# Changing a nanobody against a MarR-type protein

The target is an HTH marR-type domain-containing protein from Eubacteriales.

Target sequence: MYSSEQLGDLLIAINKELKTKIERELKFYGIGMGQLHILMLFYAHSGETFSQNDIVKLLNIDKGNISRSIMKLQDKEYLEQVPTNSKTYRLSEQGIVLKTEIMSKFNTLHQAMILDIGQNELKQTVLTLSQILKNLEVF

Starting nanobody, numbered sequentially along the chain: EVQLVESGGGLVQPGGSLRLSCAASGGTSVLNIMGWFRQAPGKEREFVAAINLKNGEAAYADSVKGRFTISADNSKNTAYLQMNSLKPEDTAVYYCAKFRFLRGPDWGQGTLVTVSS

This is the structural model for those sequences.
Amino acid sequence: MYSSEQLGDLLIAINKELKTKIERELKFYGIGMGQLHILMLFYAHSGETFSQNDIVKLLNIDKGNISRSIMKLQDKEYLEQVPTNSKTYRLSEQGIVLKTEIMSKFNTLHQAMILDIGQNELKQTVLTLSQILKNLEVF
Amino acid sequence: EVQLVESGGGLVQPGGSLRLSCAASGGTSVLNIMGWFRQAPGKEREFVAAINLKNGEAAYADSVKGRFTISADNSKNTAYLQMNSLKPEDTAVYYCAKFRFLRGPDWGQGTLVTVSS
């Protein structure tokens, strides 16, 4: 039985393990967490276009960090400028292929994370964690 | 588990207005970005607008800037799309989306908007 005092340590440890696993998968493709955050906007639909300013607004991340991450995605040929609007970006063909591979890797990670946990326990865990997050947001 | 229900679609004359709603249900408060996409007959689905639920910042497709406004009521877990100065080319099925970090977005079933005289 875990005490409530272990909750904070467990959340930190879980987050660290998740980040490590995600970063390991991304390293194979030559990208990191900064690039992943940007890609997640584009993965809703492959034909989406966003300007740098759109990305800054939606992700609420420093403009300098977004600019550097866009440059890296362009250098890796995962993101390209729209020919008719150089201020906006879209996934390249290689970026679309990457979407499929990343989604598959993250599904595998999800399945590993929930192994041997019942569905009712998962639902209760999500509800509890959601309440904890809400409590922290208003603190 | 997250369910998205769109409403507010309909038939409107050119120059008219509509307000779409997308209510999200399900037990998570970690959703940060909601958006609207649309798909006209015979065309690919395209981005319309998105909003960050925590800071209220929004992004728009060029074709709707100045005419459409996305907003959110975080207490109701609902996003809204106010569509003004509607044109025939805005005719489409409008889909609500809730973006996720580790998986693809959740999608609604869609609501039809027809702009015709």

All structures and binding outcomes here come from computed models of the complex, not from measurements.

1. True or false: F101K with P105V, both in CDR3, makes the binder hold the target less tightly than the starting design does? Result: True, it is predicted to bind far less tightly. In the starting design, our current lead, Phe101 rests against target Met33, Leu36, His37 and Met40, and Pro105 against target Ala44. The variant cannot be placed reliably on the target. A charge in that largely nonpolar patch could be costly, as could losing proline's stiffness, but this trial cannot separate them.

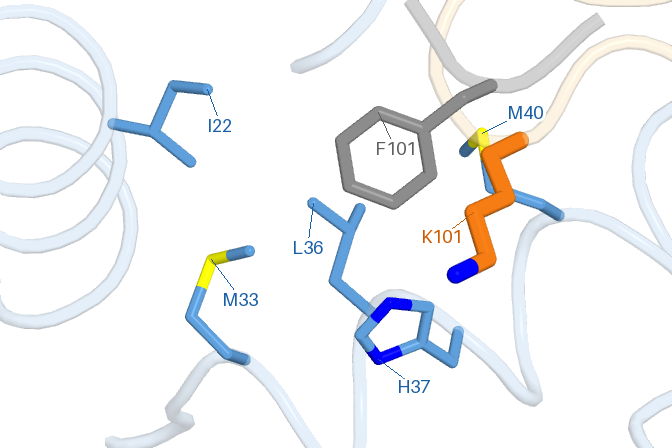
F101K laid onto the earlier design's pose near target Met33, Leu36, His37 and Met40, with the old side chain gray, the new one orange and target residues blue. In every panel, a dashed line is a polar contact in that particular model; a bond that most other predictions lack is treated as absent in the text.

2. What's the verdict on N52V, in CDR2? Result: Unfavourable, with much weaker predicted binding. The binder's Asn52 lies against target Leu58 and hydrogen-bonds to its backbone. With valine, no dependable binding arrangement emerges. Valine's side chain cannot form that hydrogen bond, which is a plausible reason for the loss.

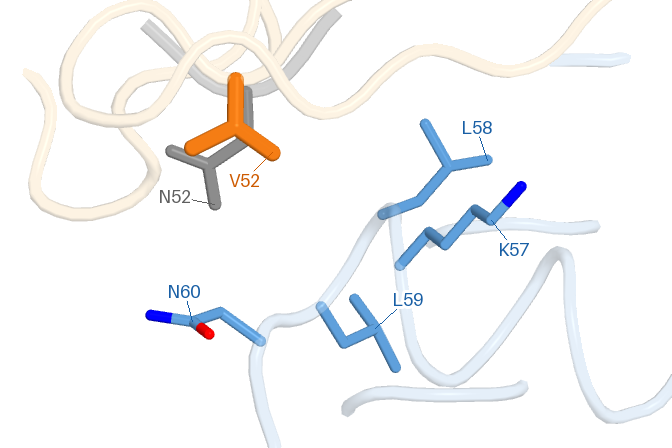
N52V beside target Lys57, Leu58, Leu59 and Asn60.

3. How do T28A in CDR1 and P105T in CDR3 together affect this binder? Result: The variant is predicted to underperform the current lead by a wide margin. Thr28 only grazes target Ser130, and Ala28 grazes Ser130 and Leu133. Where Pro105 sits against target Ala44, Thr105 hardly reaches it. Elsewhere, binder Phe37 loses its packing on target Ala44 and binder Asn52 its packing on target Leu58, while binder Phe99 gains target His45. Losing proline may unsettle the loop, though neither change is tested alone.

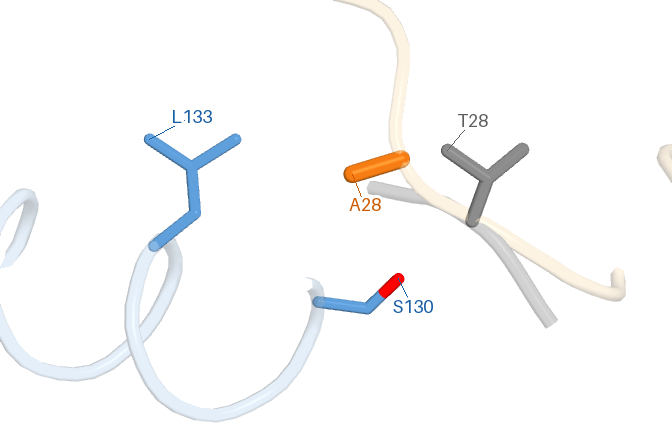
T28A with target Ser130 and Leu133.

4. How does a variant with I33R in CDR1 and R100A in CDR3 bind, compared with the current lead? Result: It is expected to bind much more weakly. The binder's Ile33 leans on target Leu58, while its Arg100 just brushes target Met40. The variant yields no trustworthy complex. A long, charged arginine seems a poor partner for leucine, but the change at position 100 may also contribute.

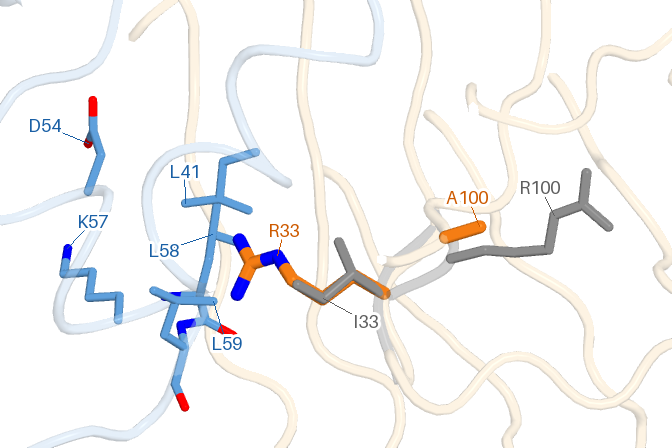
The I33R, R100A variant laid onto the earlier design's pose, with target Leu41, Asp54, Lys57, Leu58 and Leu59.

5. Is the effect of F99Y, in CDR3, on affinity enhancing, neutral or detrimental? Result: Strongly detrimental, by prediction. Phe99 contacts target Leu41 and Ala44. Tyr99 keeps both, adds packing against target Met40 and hydrogen-bonds to its backbone. However, the binder's framework residue Phe37 comes away from target Ala44 and Glu48. Accommodating the hydroxyl may cost more in nearby packing than the new bond repays.

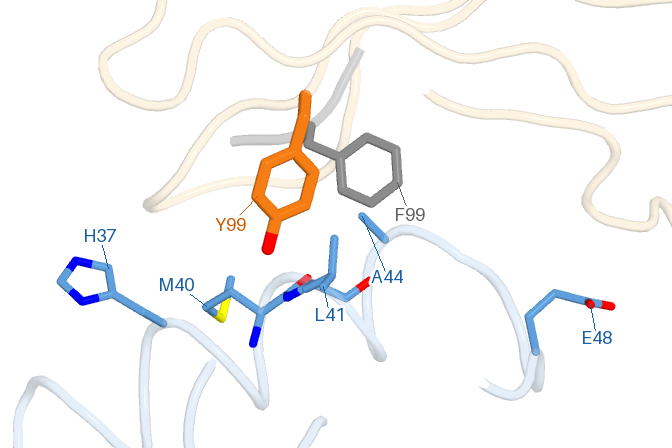
F99Y among target His37, Met40, Leu41, Ala44 and Glu48.

6. True or false: combining T28S with F99Y gives looser binding than the current lead has? Result: True, the computed binding is far looser. The lead's Thr28 makes only glancing contact with target Ser130, whereas its Phe99 sits on target Leu41 and Ala44. The variant's position is too uncertain to read new contacts from. Since F99Y fares badly alone, tyrosine is the likelier cause, and serine does not rescue it.

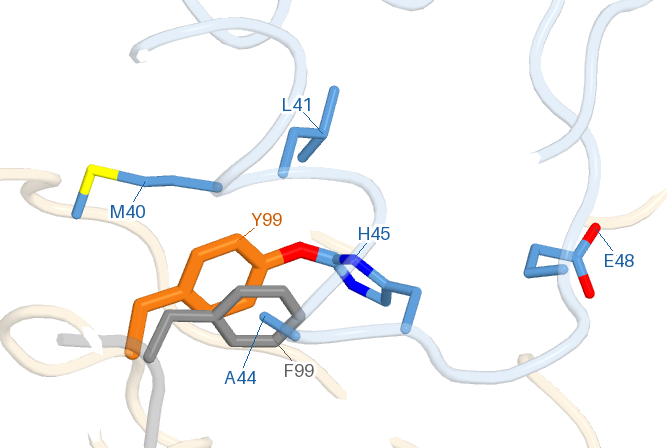
F99Y with target Met40, Leu41, Ala44, His45 and Glu48.

7. What's the verdict on F99L together with R100Y? Result: Favourable: predicted binding improves, and this variant becomes the current lead. Leu99 keeps phenylalanine's contact with target Leu41 but gives up Ala44. Tyr100, like the arginine before it, only skims target Met40. The pair trims a hydrophobic side chain and removes a positive charge from CDR3, but the contacts do not explain the gain, and neither change can take the credit alone.

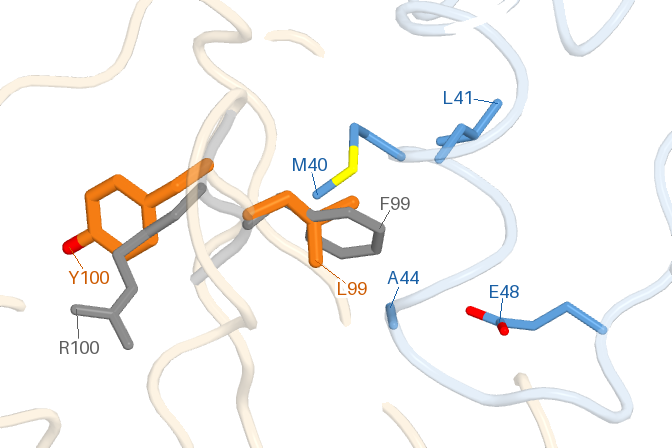
F99L and R100Y near target Met40, Leu41, Ala44 and Glu48.

8. How does N52M affect the binder, compared with the current lead? Result: It is predicted to fall far short of the lead. Asn52 still hydrogen-bonds to the backbone of target Leu58 in the lead, and the methionine variant finds no convincing fit. Both a short and a long nonpolar side chain now fare badly here, suggesting that the position needs a hydrogen-bonding group.

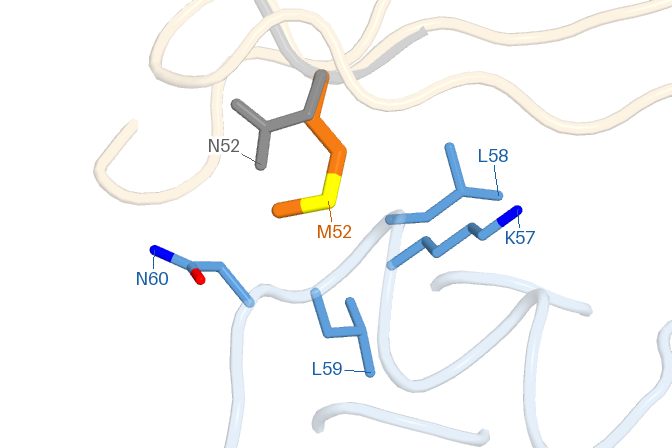
N52M laid onto the earlier design's pose, beside target Lys57, Leu58, Leu59 and Asn60.

9. How does the variant with K54S and E57D, both in CDR2, bind the target? Result: In the model, it binds more weakly than the current lead. The binder's Lys54 forms a salt bridge with target Glu137, while Ser54 has no lasting contact. The binder's Asp57 lies against target Lys57, as its Glu57 does in the lead. The missing salt bridge is the visible difference, although shortening the acidic side chain could matter too.

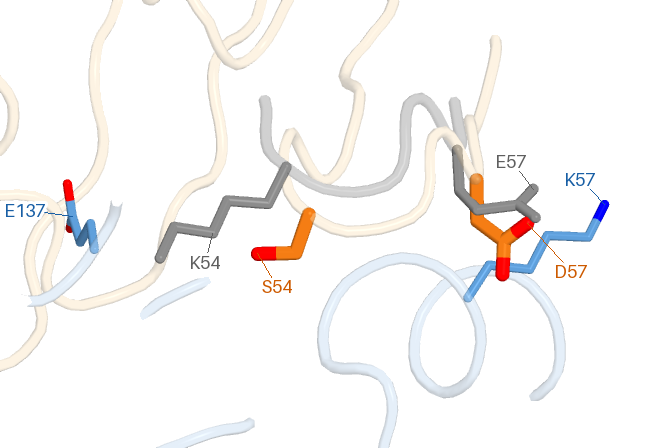
K54S and E57D with target Lys57 and Glu137.

10. How should we classify the effect of F101L on affinity: enhancing, neutral or detrimental? Result: Enhancing, by prediction, so the change joins the current lead. Phe101 contacts target Met33, Leu36 and His37, and Leu101 retains Leu36 and His37. Leucine keeps the position hydrophobic and may fit this helical surface more comfortably than a rigid ring. Touching more residues need not make a better design.

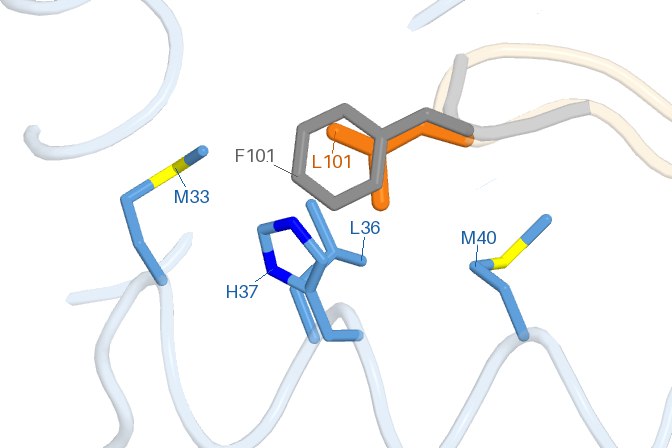
F101L against target Met33, Leu36, His37 and Met40.

11. True or false: the L102N variant, changed in CDR3, binds less tightly than the current lead? Result: True, its predicted binding is much weaker. Leu102 nestles against target Ile22 and Phe106. Asn102 keeps only Phe106, and binder Phe37 also loses its contact with target Tyr43. A polar amide probably suits these oily neighbours poorly, since their side chains cannot replace its hydrogen bonds to water.

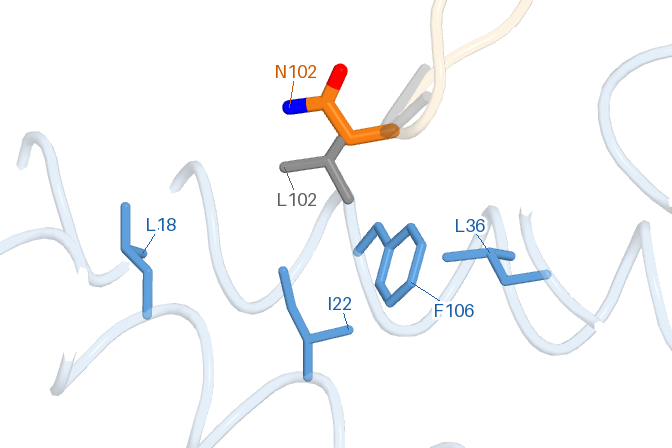
L102N among target Leu18, Ile22, Leu36 and Phe106.

12. What's the verdict on R103Q, in CDR3? Result: Neutral. Predicted binding is about the same, and the current lead keeps arginine. Either side chain only brushes target Met40 and Met103, so the positive charge appears to contribute little here.

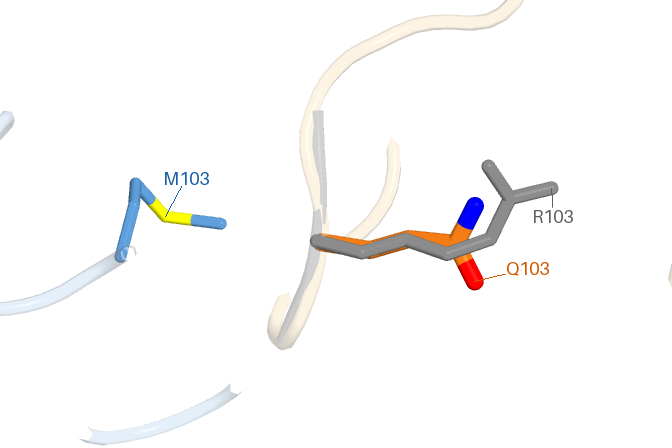
R103Q beside target Met103.

13. How does T28I affect this binder? Result: It is expected to roughly match the current lead, and is not carried forward. Thr28 now rests on target Leu133, and Ile28 does the same. The more hydrophobic side chain finds no new partner, which may be why nothing is gained.

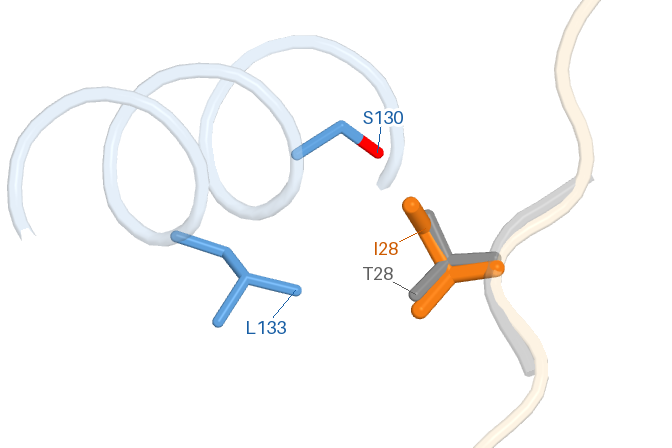
T28I with target Ser130 and Leu133.

14. How does the A50L variant, changed in CDR2, bind compared with the current lead? Result: It is predicted to bind more tightly, and takes over as the lead. The binder's Ala50 reaches only target Leu58, while Leu50 spans target Leu58 and Phe50. Binder Phe47 gains a backbone-to-backbone hydrogen bond with target Ser46, though binder Ala58 loses its backbone bond to target Lys57. The larger side chain plausibly fills nonpolar space that alanine leaves open.

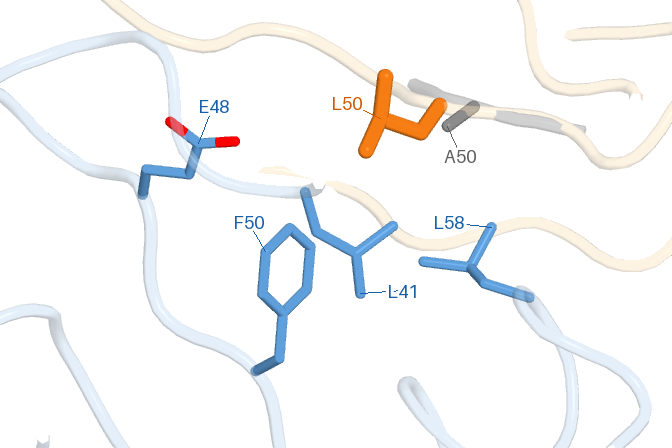
A50L among target Leu41, Glu48, Phe50 and Leu58.

15. Is N52Q enhancing, neutral or detrimental for affinity? Result: Neutral in the prediction, so the current lead retains asparagine. Gln52 preserves both the packing on target Leu58 and the hydrogen bond to its backbone, supporting the idea that the amide is what matters. Binder Lys54 loses its salt bridge to target Glu137, and binder Asn55 its bond to the backbone of target Lys57, so those contacts seem dispensable in this variant.

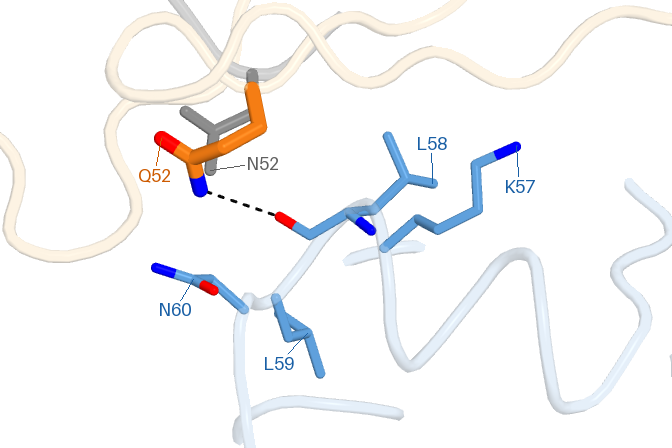
N52Q beside target Lys57, Leu58, Leu59 and Asn60.

16. True or false: L50N with K54Y gives weaker binding than the current lead has? Result: True, the modelled binding is far weaker. Asn50 keeps target Leu58 but loses leucine's contact with target Phe50. Tyr54 merely grazes target Glu137, where lysine forms a salt bridge. The binder's Phe37 and Trp107 leave target Tyr43, and its Phe47 loses the backbone bond with target Ser46. New contacts from binder Phe37 to target His45 and from binder Pro105 to target Ala44 do not compensate. Lost hydrophobic packing is a likely cause, but either change could be responsible.

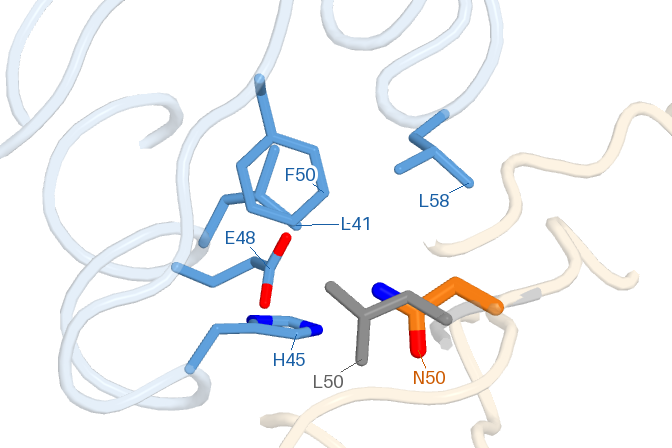
L50N with target Leu41, His45, Glu48, Phe50 and Leu58.

17. What's the verdict on L99F, which restores the original residue? Result: Neutral. Computed binding is essentially unchanged, and the current lead keeps leucine. Both side chains now lie against target Tyr43. With phenylalanine, binder Leu31 and Ile33 gain contacts with target His37 and Leu41 respectively, and binder Arg45 hydrogen-bonds to the backbone of target Ala44, while binder Phe37 and Trp107 lose target Tyr43. These shifts may cancel. The tie hints that R100Y matters in trial 7, although the surrounding design has since changed.

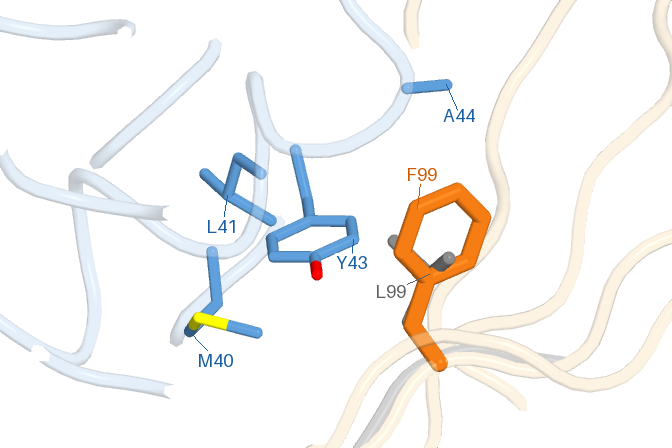
L99F near target Met40, Leu41, Tyr43 and Ala44.

The best design overall comes from trial 14. It carries A50L, F99L, R100Y and F101L, has a confidently modelled interface, and is predicted to bind far better than the starting nanobody.

Final sequence: EVQLVESGGGLVQPGGSLRLSCAASGGTSVLNIMGWFRQAPGKEREFVALINLKNGEAAYADSVKGRFTISADNSKNTAYLQMNSLKPEDTAVYYCAKLYLLRGPDWGQGTLVTVSS

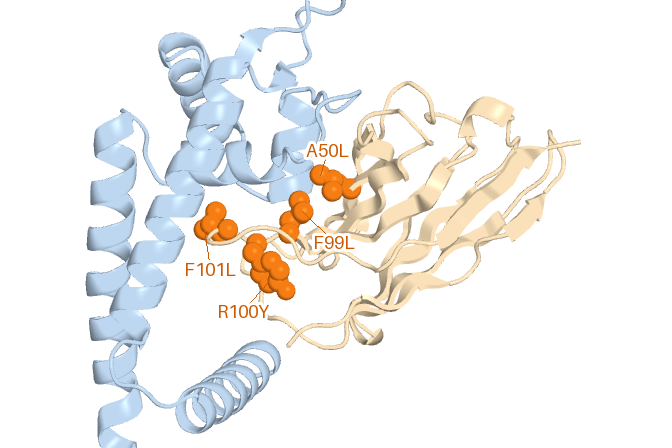
The whole final complex, with the target pale blue, the binder pale orange and the side chains that differ from the start as orange spheres.

What, then, does this target want from a binder? The predictions favour hydrophobic side chains of moderate size: leucine at binder position 50 against target Phe50 and Leu58, at 101 against target Leu36 and His37, and at 102 against target Ile22 and Phe106. With Tyr100 beside it, binder position 99 accepts leucine or phenylalanine. Binder position 52 favours an amide, asparagine or glutamine, that can bond to the backbone of target Leu58. The framework contributes too, with binder Phe37, Arg45, Phe47 and Trp107 meeting the target loop from Tyr43 to Phe50. The binder's Ile33, Lys54 and Pro105 seem worth keeping, though that evidence comes from paired changes, while T28I and R103Q make little difference.

The predictions disfavour nonpolar residues at binder position 52, tyrosine at 99 and asparagine at 102. Less certainly, they also argue against polar or charged side chains at 33, 50 and 101, where the binder meets largely hydrophobic parts of the target.